# Minibinder variants against an ACT domain-containing protein

The starting design is a 92-residue minibinder that sits against an ACT domain-containing protein mainly through one strand and one helix.

Target sequence: MKITQISIFIENQSGRLWEVCNILGENGINIRALSLADTSDFGILRLIVNDPEKAYNILKENEFTVGKTDVIAVEVPDKPGGLAQILKILRDNNINVEYMYAFVERSGEEAIMIFRFDETEKAIEALNNNGIKTLKGEEIYKL

Starting design: GRIYKMDFPDYPDLSVEEAIFYRNEKGRFIILLYVNFKGKPRELFLVFSDPKFLDKIRENPYDEEAVEKLVAEEINRNIKAIYDFLEKVYGQ

This is the structural model for those sequences.
Amino acid sequence: MKITQISIFIENQSGRLWEVCNILGENGINIRALSLADTSDFGILRLIVNDPEKAYNILKENEFTVGKTDVIAVEVPDKPGGLAQILKILRDNNINVEYMYAFVERSGEEAIMIFRFDETEKAIEALNNNGIKTLKGEEIYKL
Amino acid sequence: GRIYKMDFPDYPDLSVEEAIFYRNEKGRFIILLYVNFKGKPRELFLVFSDPKFLDKIRENPYDEEAVEKLVAEEINRNIKAIYDFLEKVYGQ
Repeated sequence: MKITQISIFIENQSGRLWEVCNILGENGINIRALSLADTSDFGILRLIVNDPEKAYNILKENEFTVGKTDVIAVEVPDKPGGLAQILKILRDNNINVEYMYAFVERSGEEAIMIFRFDETEKAIEALNNNGIKTLKGEEIYKL
Repeated sequence: GRIYKMDFPDYPDLSVEEAIFYRNEKGRFIILLYVNFKGKPRELFLVFSDPKFLDKIRENPYDEEAVEKLVAEEINRNIKAIYDFLEKVYGQ
């Protein structure tokens, strides 16, 4: 149920973001979702890619600080109030969303959102029990 | 160049065991940190292209103690950002 996020400690310099994307592209790695946070002097770039182990290794070889974090991909109804539906389930179960961001590509009529929860197993159970699908890595990495 | 053993009063579960600094093939100044974070070894890079920092290094090209002091100061300046990253990725 969990998927691998690549987290990159990055200098707040425009050329560094380009360099990450260029290195990944030159190595055949597709970015499926991204989020950039904390853009003062240094920030955290969060990526979902089609080949997280390759991305990790190649970025580390290029002197980027990289880490791997488990996150959850959730199908969200792509209509007004769809995300609110998800968030209501989480609220009713006292689950905090630490961060979330959108998947670049769509799967049919549904949107995909990447979530980090404070109580991951509880969140997965609550979502699935309410008919909300959480996606496996194999479903995400091939899109 | 190298620095050994840095501790941080505000971050008692983080210490630098070794810092290695060098200029890479692209001309960037690199500080490679081997840290202990909550009992686990981690590796980070601080990468600098800032002309003001690089100019300070150039002013003392043969004074290893001066360069080590500048590097230590830069690590301390960035330790909160480093801790926040480690906590978000590896924190309990």

Binder strand 4 runs alongside the target, with backbone hydrogen bonds from Phe45 to target Thr65 and from Val47 to target Glu11. Binder helix 2 lies across the target's sheet, where Asn78, Ala81, Ile82, Phe85 and Lys88 cover a hydrophobic patch formed by target Phe9, Phe42 and Ile44. At the rim, binder Tyr22 and Asn24 hydrogen-bond to target Glu63, and binder Lys26 and Arg28 pair with target Glu19.

None of these binders has been made or tested, so structures and outcomes alike are computed predictions. Each variant is built on, and compared with, the best design so far, called the working design. Mutations are always in the binder.

## Strand 4 and its surroundings

The first variant combines Ile30 to Asn, Glu43 to Trp and Leu44 to Thr. Ile30 rests against target Glu63, Glu43 forms a salt bridge with target Lys60, and Leu44 lies on target Thr65. This mutant is predicted to bind far less avidly than the working design. It has no reliable placement on the target. Losing nonpolar packing along with a charge pair is a plausible cause, but the mutations cannot be judged separately.

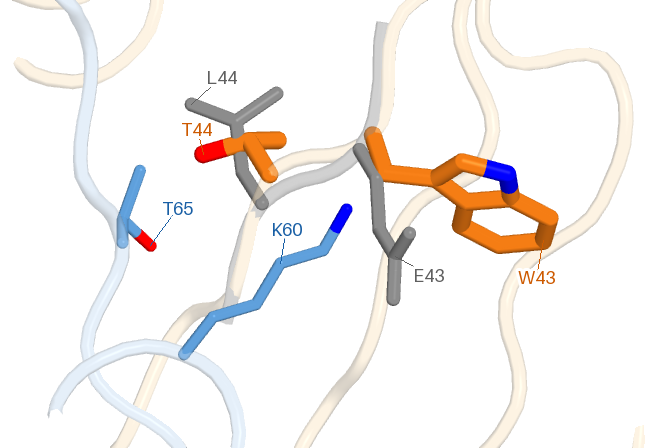
Glu43 to Trp and Leu44 to Thr, overlaid on the earlier pose near target Lys60 and Thr65, with old side chains gray, new ones orange and target residues blue. Each close-up shows one of several predicted models, with close polar atoms joined by dashes; only those that persist from model to model count as bonds in the text.

Tyr90 to Gln changes a helix 2 residue that only grazes target Val66 and Gly67. It yields a binder expected to grip far less firmly than the working design. No dependable pose emerges, and such slight contacts do not explain the loss. The ring may help hold the binder's own fold together.

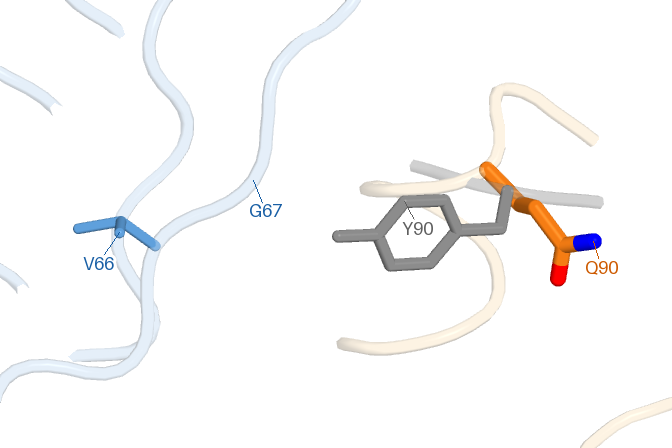
Tyr90 to Gln, overlaid on the earlier pose beside target Val66 and Gly67.

The next variant carries Glu43 to His, Phe45 to Leu and Asn78 to Trp. Glu43 pairs with target Lys60, Phe45 lies against target Glu63 and Phe64 while bonding to Thr65, and Asn78 touches target Phe42. The binder bearing these mutations is predicted to stick far worse than the working design. Its position is uncertain. The missing charge, the lost ring or the added bulk on the helix could each contribute.

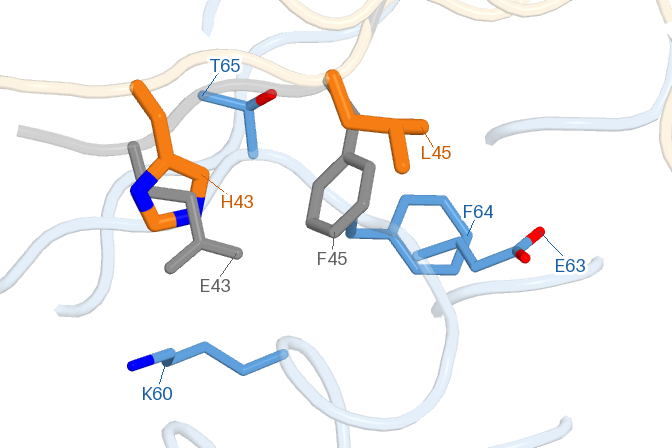
Phe45 to Leu and Glu43 to His, with target Lys60, Glu63, Phe64 and Thr65.

Leu44 to His, Ser49 to Pro and Ile82 to Asp come together. Leu44 contacts target Thr65, Ser49 brushes target Gln13, and Ile82 sits on target Phe9. The mutant is expected to bind far less avidly than the working design, and it cannot be placed with confidence. Burying a carboxylate against a phenyl ring is usually costly, and proline may distort the loop after strand 4, though neither effect is isolated.

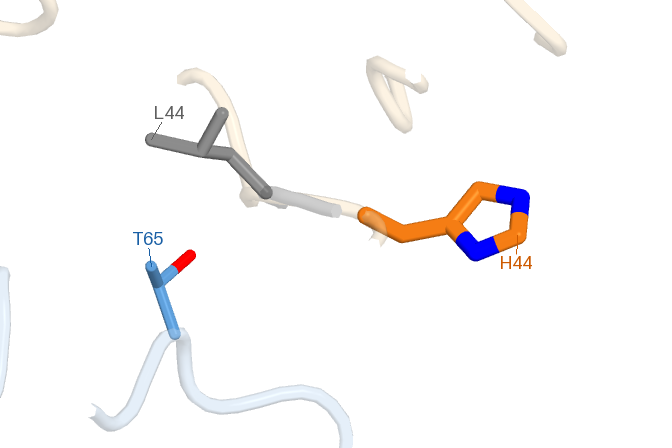
Leu44 to His, overlaid on the earlier pose next to target Thr65.

Another variant joins Glu43 to Gln, Phe45 to Trp and Tyr90 to Phe. The old residues meet target Lys60, target Glu63 through Thr65 and, lightly, target Val66 and Gly67, respectively. The combination yields a binder whose computed grip is far weaker than the working design's. Without a trustworthy pose the cause stays open, but mutations that each look conservative need not be harmless together.

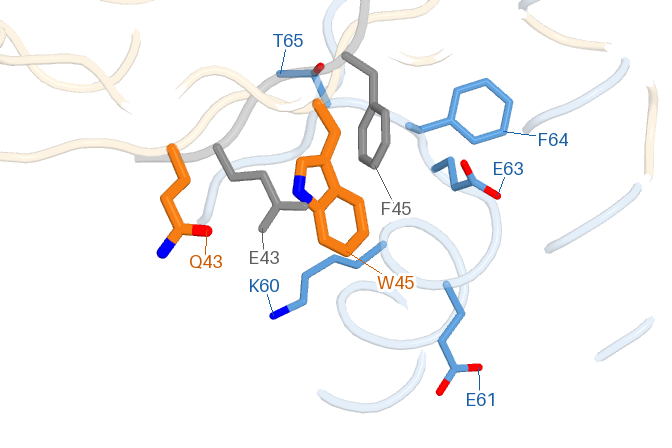
Phe45 to Trp and Glu43 to Gln, with target Lys60, Glu61, Glu63, Phe64 and Thr65.

## Helix 2 on the target's sheet

Lys88 to Glu reverses a charge on a residue that leans on target Ile44. The binder bearing it is predicted to stick better than the working design. Glu88 forms a salt bridge with target Arg46, hydrogen bonds with target Gln5 and Ser7, and backbone hydrogen bonds with target Thr69 and Arg116, while fitting against target Ile44 and Tyr99. A carboxylate probably suits this cluster of hydrogen-bond donors, where lysine would face a like charge.

Elsewhere, binder Leu46 and Phe48 gain contact with target Phe9 and Phe42, while the links from binder Tyr22 to target Glu63 and from binder Glu43 to target Lys60 drop out. This variant becomes the working design.

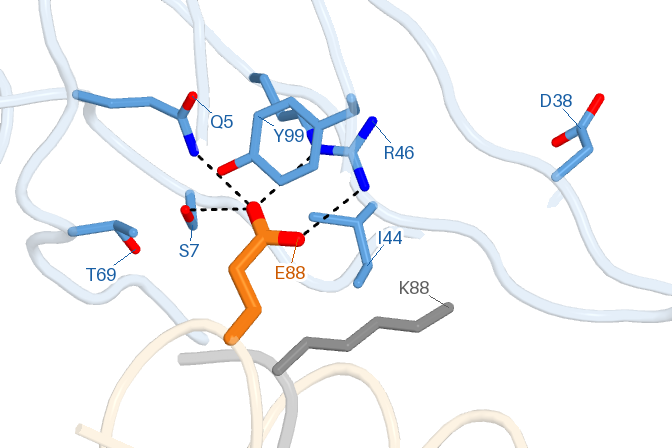
Lys88 to Glu, with target Gln5, Ser7, Ile44, Arg46, Thr69 and Tyr99.

The next variant has Pro51 to Tyr, Phe85 to Leu and Glu88 to Ile. Pro51 skims target Gln13, Phe85 spreads over target Ser7, Ile8, Phe9, Ile44, Thr65 and Val66, and Glu88 holds the network around target Arg46. This mutant is expected to bind far less avidly than the working design. No convincing pose is found. Isoleucine cannot make the carboxylate's bonds and leucine covers less surface than phenylalanine, so either could be responsible.

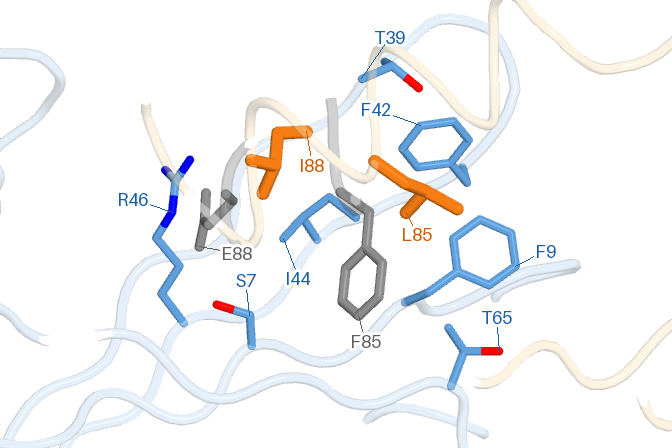
Glu88 to Ile and Phe85 to Leu, with target Ser7, Phe9, Ile44, Arg46 and Thr65.

## Around target Glu11 and Gln13

Pro51 to Leu alters the helix 1 residue that just reaches target Gln13. It yields a binder predicted to grip about as firmly as the working design, and it is not kept. Leu51 makes no lasting target contact, which suggests that this position contributes little to the interface.

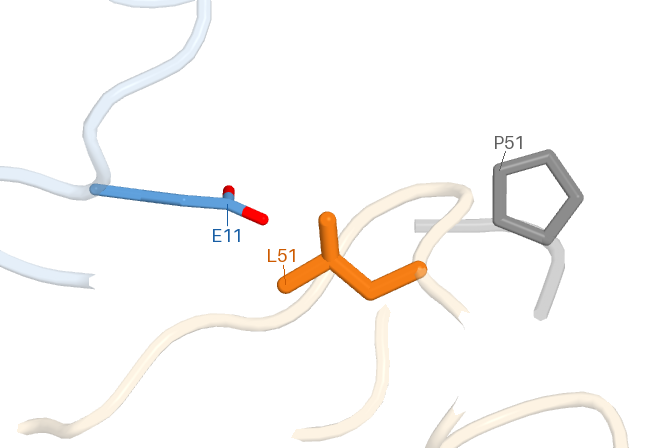
Pro51 to Leu near target Glu11, with the old binder overlaid on the new pose.

Asn24 to Thr, Val47 to Asn and Lys69 to Ser follow. Asn24 hydrogen-bonds to target Glu63, Val47 lies against target Glu11, and Lys69 has no steady partner on the target. The binder bearing all three is modelled to stick about as well as the working design, which stays in place. Thr24 hardly reaches target Glu63, but Asn47 makes backbone hydrogen bonds with target Arg16 and Glu63, and binder Ser49 bonds to target Glu11. These polar gains and losses may cancel.

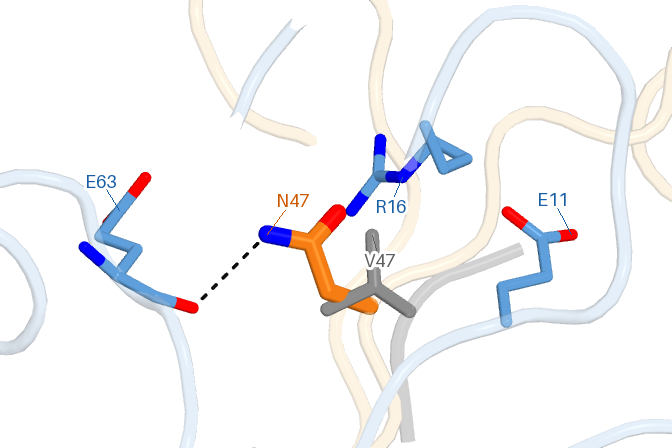
Val47 to Asn, with target Glu11, Arg16 and Glu63.

## The sheet face and its edges

Glu88 to Leu replaces the side chain that bonds to target Gln5, Ser7 and Arg46. The mutant is predicted to bind far less avidly than the working design. Leu88 still touches target Ile44 and Tyr99, but the salt bridge and hydrogen bonds are gone. As the only mutation, it gives good grounds to infer that this site needs polar partners more than nonpolar bulk.

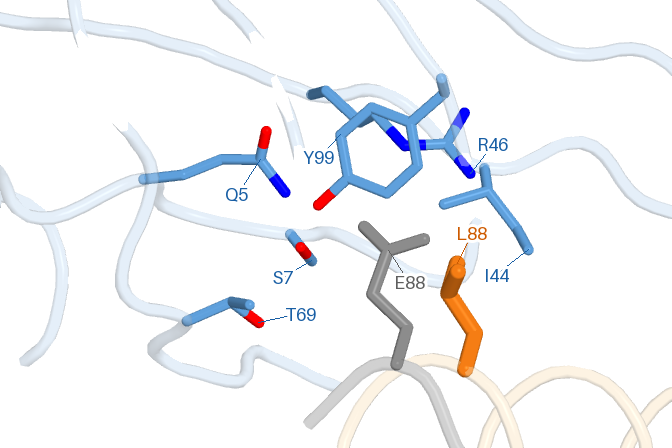
Glu88 to Leu, with target Gln5, Ser7, Ile44, Arg46, Thr69 and Tyr99.

Ser49 to Lys lengthens a loop residue in glancing contact with target Glu11 and Gln13. It yields a binder expected to grip about as firmly as the working design, and it is set aside. Lys49 makes a backbone hydrogen bond with target Glu11 but no salt bridge, so its charge probably remains in solvent.

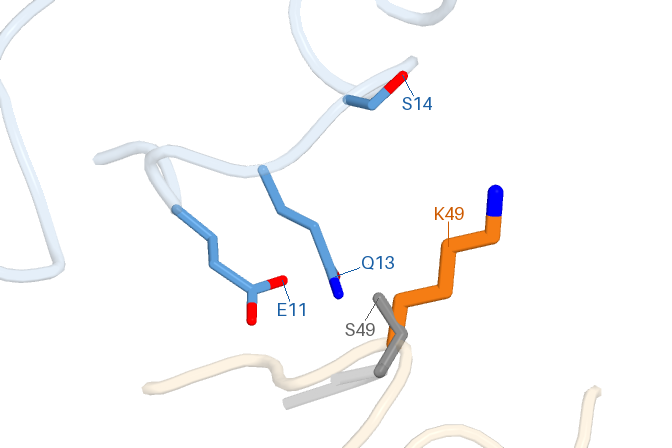
Ser49 to Lys, with target Glu11, Gln13 and Ser14.

Phe85 to Tyr adds a hydroxyl to the ring covering target Ser7, Ile8, Phe9, Ile44, Thr65 and Val66. The binder bearing it is predicted to stick about as well as the working design, so Phe85 stays. Tyr85 keeps most of the packing and hydrogen-bonds to the backbone of target Val66 and Gly67. Those bonds may only repay the cost of taking the hydroxyl out of water.

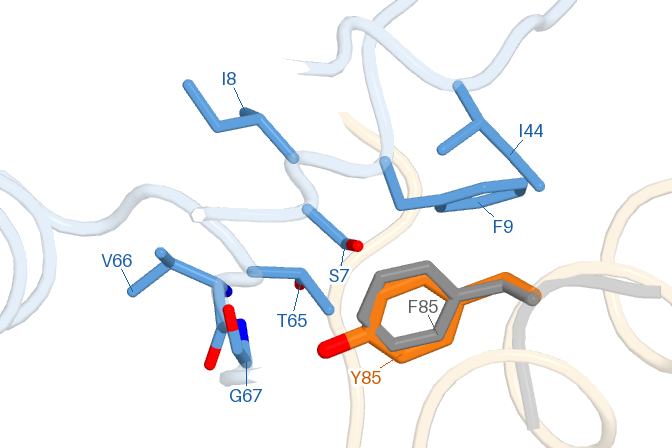
Phe85 to Tyr, with target Ser7, Ile8, Phe9, Ile44, Thr65, Val66 and Gly67.

The next variant combines Phe45 to Thr, Asn78 to Tyr and Glu88 to Tyr. Phe45 has a backbone bond to target Thr65, Asn78 rests on target Phe42, and Glu88 pairs with target Arg46. This mutant is computed to bind far less avidly than the working design. Thr45 keeps the backbone bond, Tyr78 lies on target Asp41, and Tyr88 hydrogen-bonds to target Gln5, Arg46 and Tyr99 without a salt bridge. Target Phe42 loses contact with binder positions 46, 48 and 78. Both the lost charge pair and the uncovered ring are plausible causes.

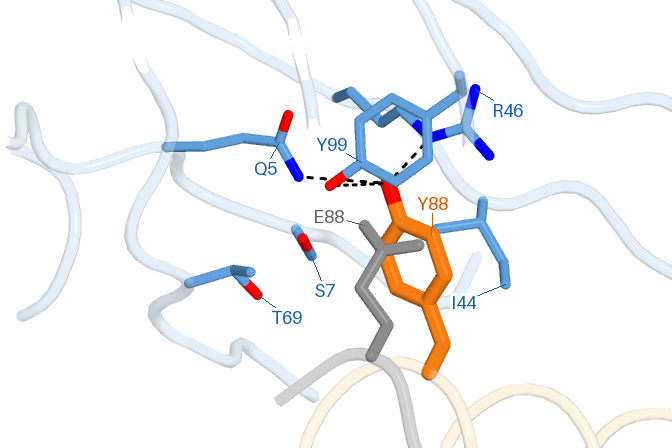
Glu88 to Tyr, with target Gln5, Ser7, Ile44, Arg46, Thr69 and Tyr99.

Val89 to Glu changes the residue seated on target Gly67. It yields a binder predicted to grip far less firmly than the working design. Glu89 keeps that contact and hydrogen-bonds to the backbone of target Lys68. Neighbouring binder Glu88 gains a bond to target Tyr99 but loses its backbone bond to target Thr69 and its contact with target Ile44. A second carboxylate may unsettle Glu88, or be costly to bury where a compact nonpolar group fits.

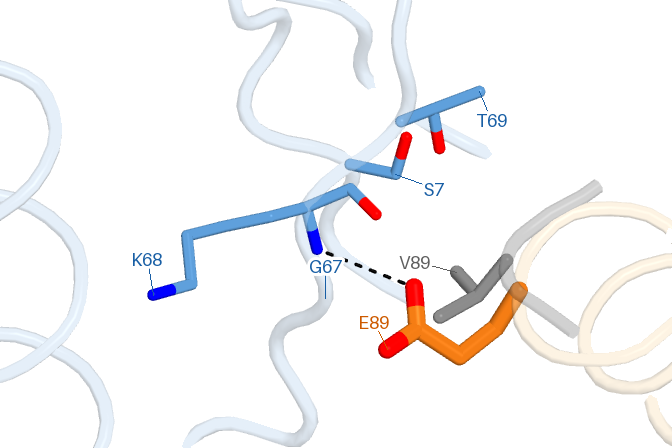
Val89 to Glu, with target Ser7, Gly67, Lys68 and Thr69.

## The target's Asp41 loop and binder strand 4

Phe45 to His, Ala81 to Thr and Glu87 to Ile arrive together. Phe45 bonds through the backbone to target Thr65, Ala81 touches target Phe9, and Glu87 has no regular target contact. The binder bearing them is expected to stick about as well as the working design, and none is carried forward. His45 preserves the backbone bond, while Thr81 meets target Phe9, Phe42 and Gly43 and hydrogen-bonds to target Thr39. Binder Asn24 loses its bond to target Glu63, which may help offset the gains.

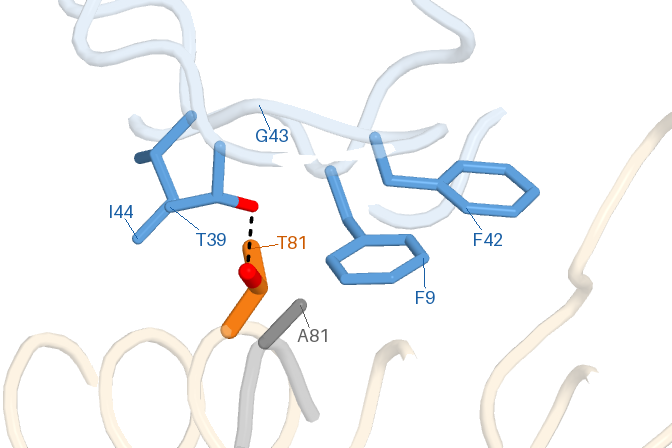
Ala81 to Thr, with target Phe9, Thr39, Phe42, Gly43 and Ile44.

Arg77 to Lys swaps a basic residue that scarcely reaches target Asp41. The mutant is predicted to bind much as the working design does, and Arg77 is retained. Lys77 forms a salt bridge with target Asp41. It may add little because the local charge is unchanged, with binder Glu74 still close to that aspartate.

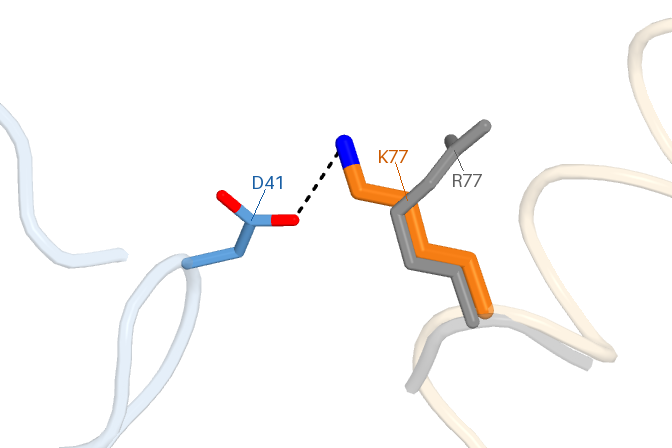
Arg77 to Lys, with target Asp41.

Another variant carries Phe45 to Tyr, Val47 to Tyr and Glu74 to Lys. Phe45 has its backbone bond to target Thr65, Val47 touches target Glu11, and Glu74 sits near the like charge of target Asp41. These mutations yield a binder predicted to grip more firmly than the working design, and all three are kept. Tyr45 holds the backbone bond, Tyr47 lies against target Glu63 and Phe64, and Lys74 forms a salt bridge with target Asp41. Binder Arg28 also pairs with target Glu63, and binder Ser49 bonds to target Glu11. Turning repulsion into attraction and covering more surface with a ring both plausibly help, but their shares cannot be separated.

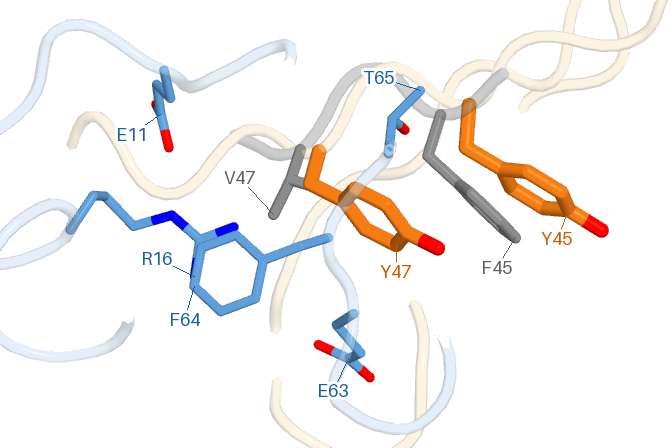
Val47 to Tyr and Phe45 to Tyr, with target Glu11, Arg16, Glu63, Phe64 and Thr65.

## The whole interface

The best design of the series carries Phe45 to Tyr, Val47 to Tyr, Glu74 to Lys and Lys88 to Glu. It is predicted to bind far better than the starting design, and its interface is modelled with confidence.

Final design: GRIYKMDFPDYPDLSVEEAIFYRNEKGRFIILLYVNFKGKPRELYLYFSDPKFLDKIRENPYDEEAVEKLVAEKINRNIKAIYDFLEEVYGQ

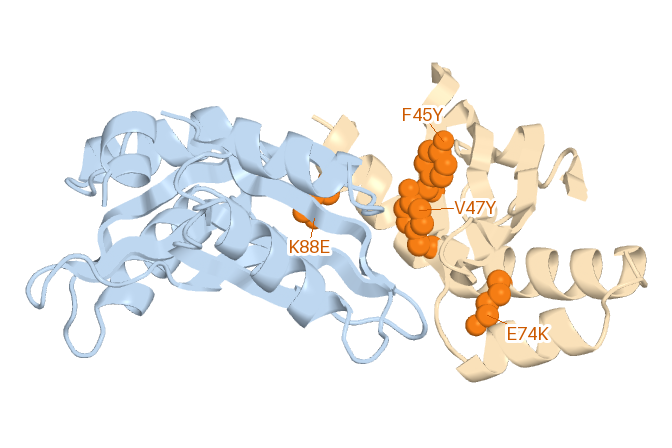
The final complex, with the target pale blue, the binder pale orange and the side chains that differ from the start as orange spheres.

The predictions favor a binder that pairs a strand with the target at Thr65 and lays a helix across its sheet. The clearest preference is for glutamate at binder position 88, facing target Arg46, Gln5 and Ser7. Lysine and leucine each do worse there, and isoleucine and tyrosine appear only in combinations that fare badly. Nearby on the binder, the models accept phenylalanine or tyrosine at 85, and prefer valine to glutamate at 89 and tyrosine to glutamine at 90.

Less directly, they favor keeping target Phe9 and Phe42 covered by nonpolar binder residues such as Leu46, Phe48 and Ile82. Binder Lys74 opposite target Asp41 and tyrosines at 45 and 47 are supported only as a set. Binder positions 49, 51 and 77 tolerate the single mutations tried, and an extra polar bond often brings no predicted gain. The changes to avoid are removing the carboxylate at 88, adding another at 89, giving up the ring at 90 and, more tentatively, placing a charge against the target's hydrophobic patch.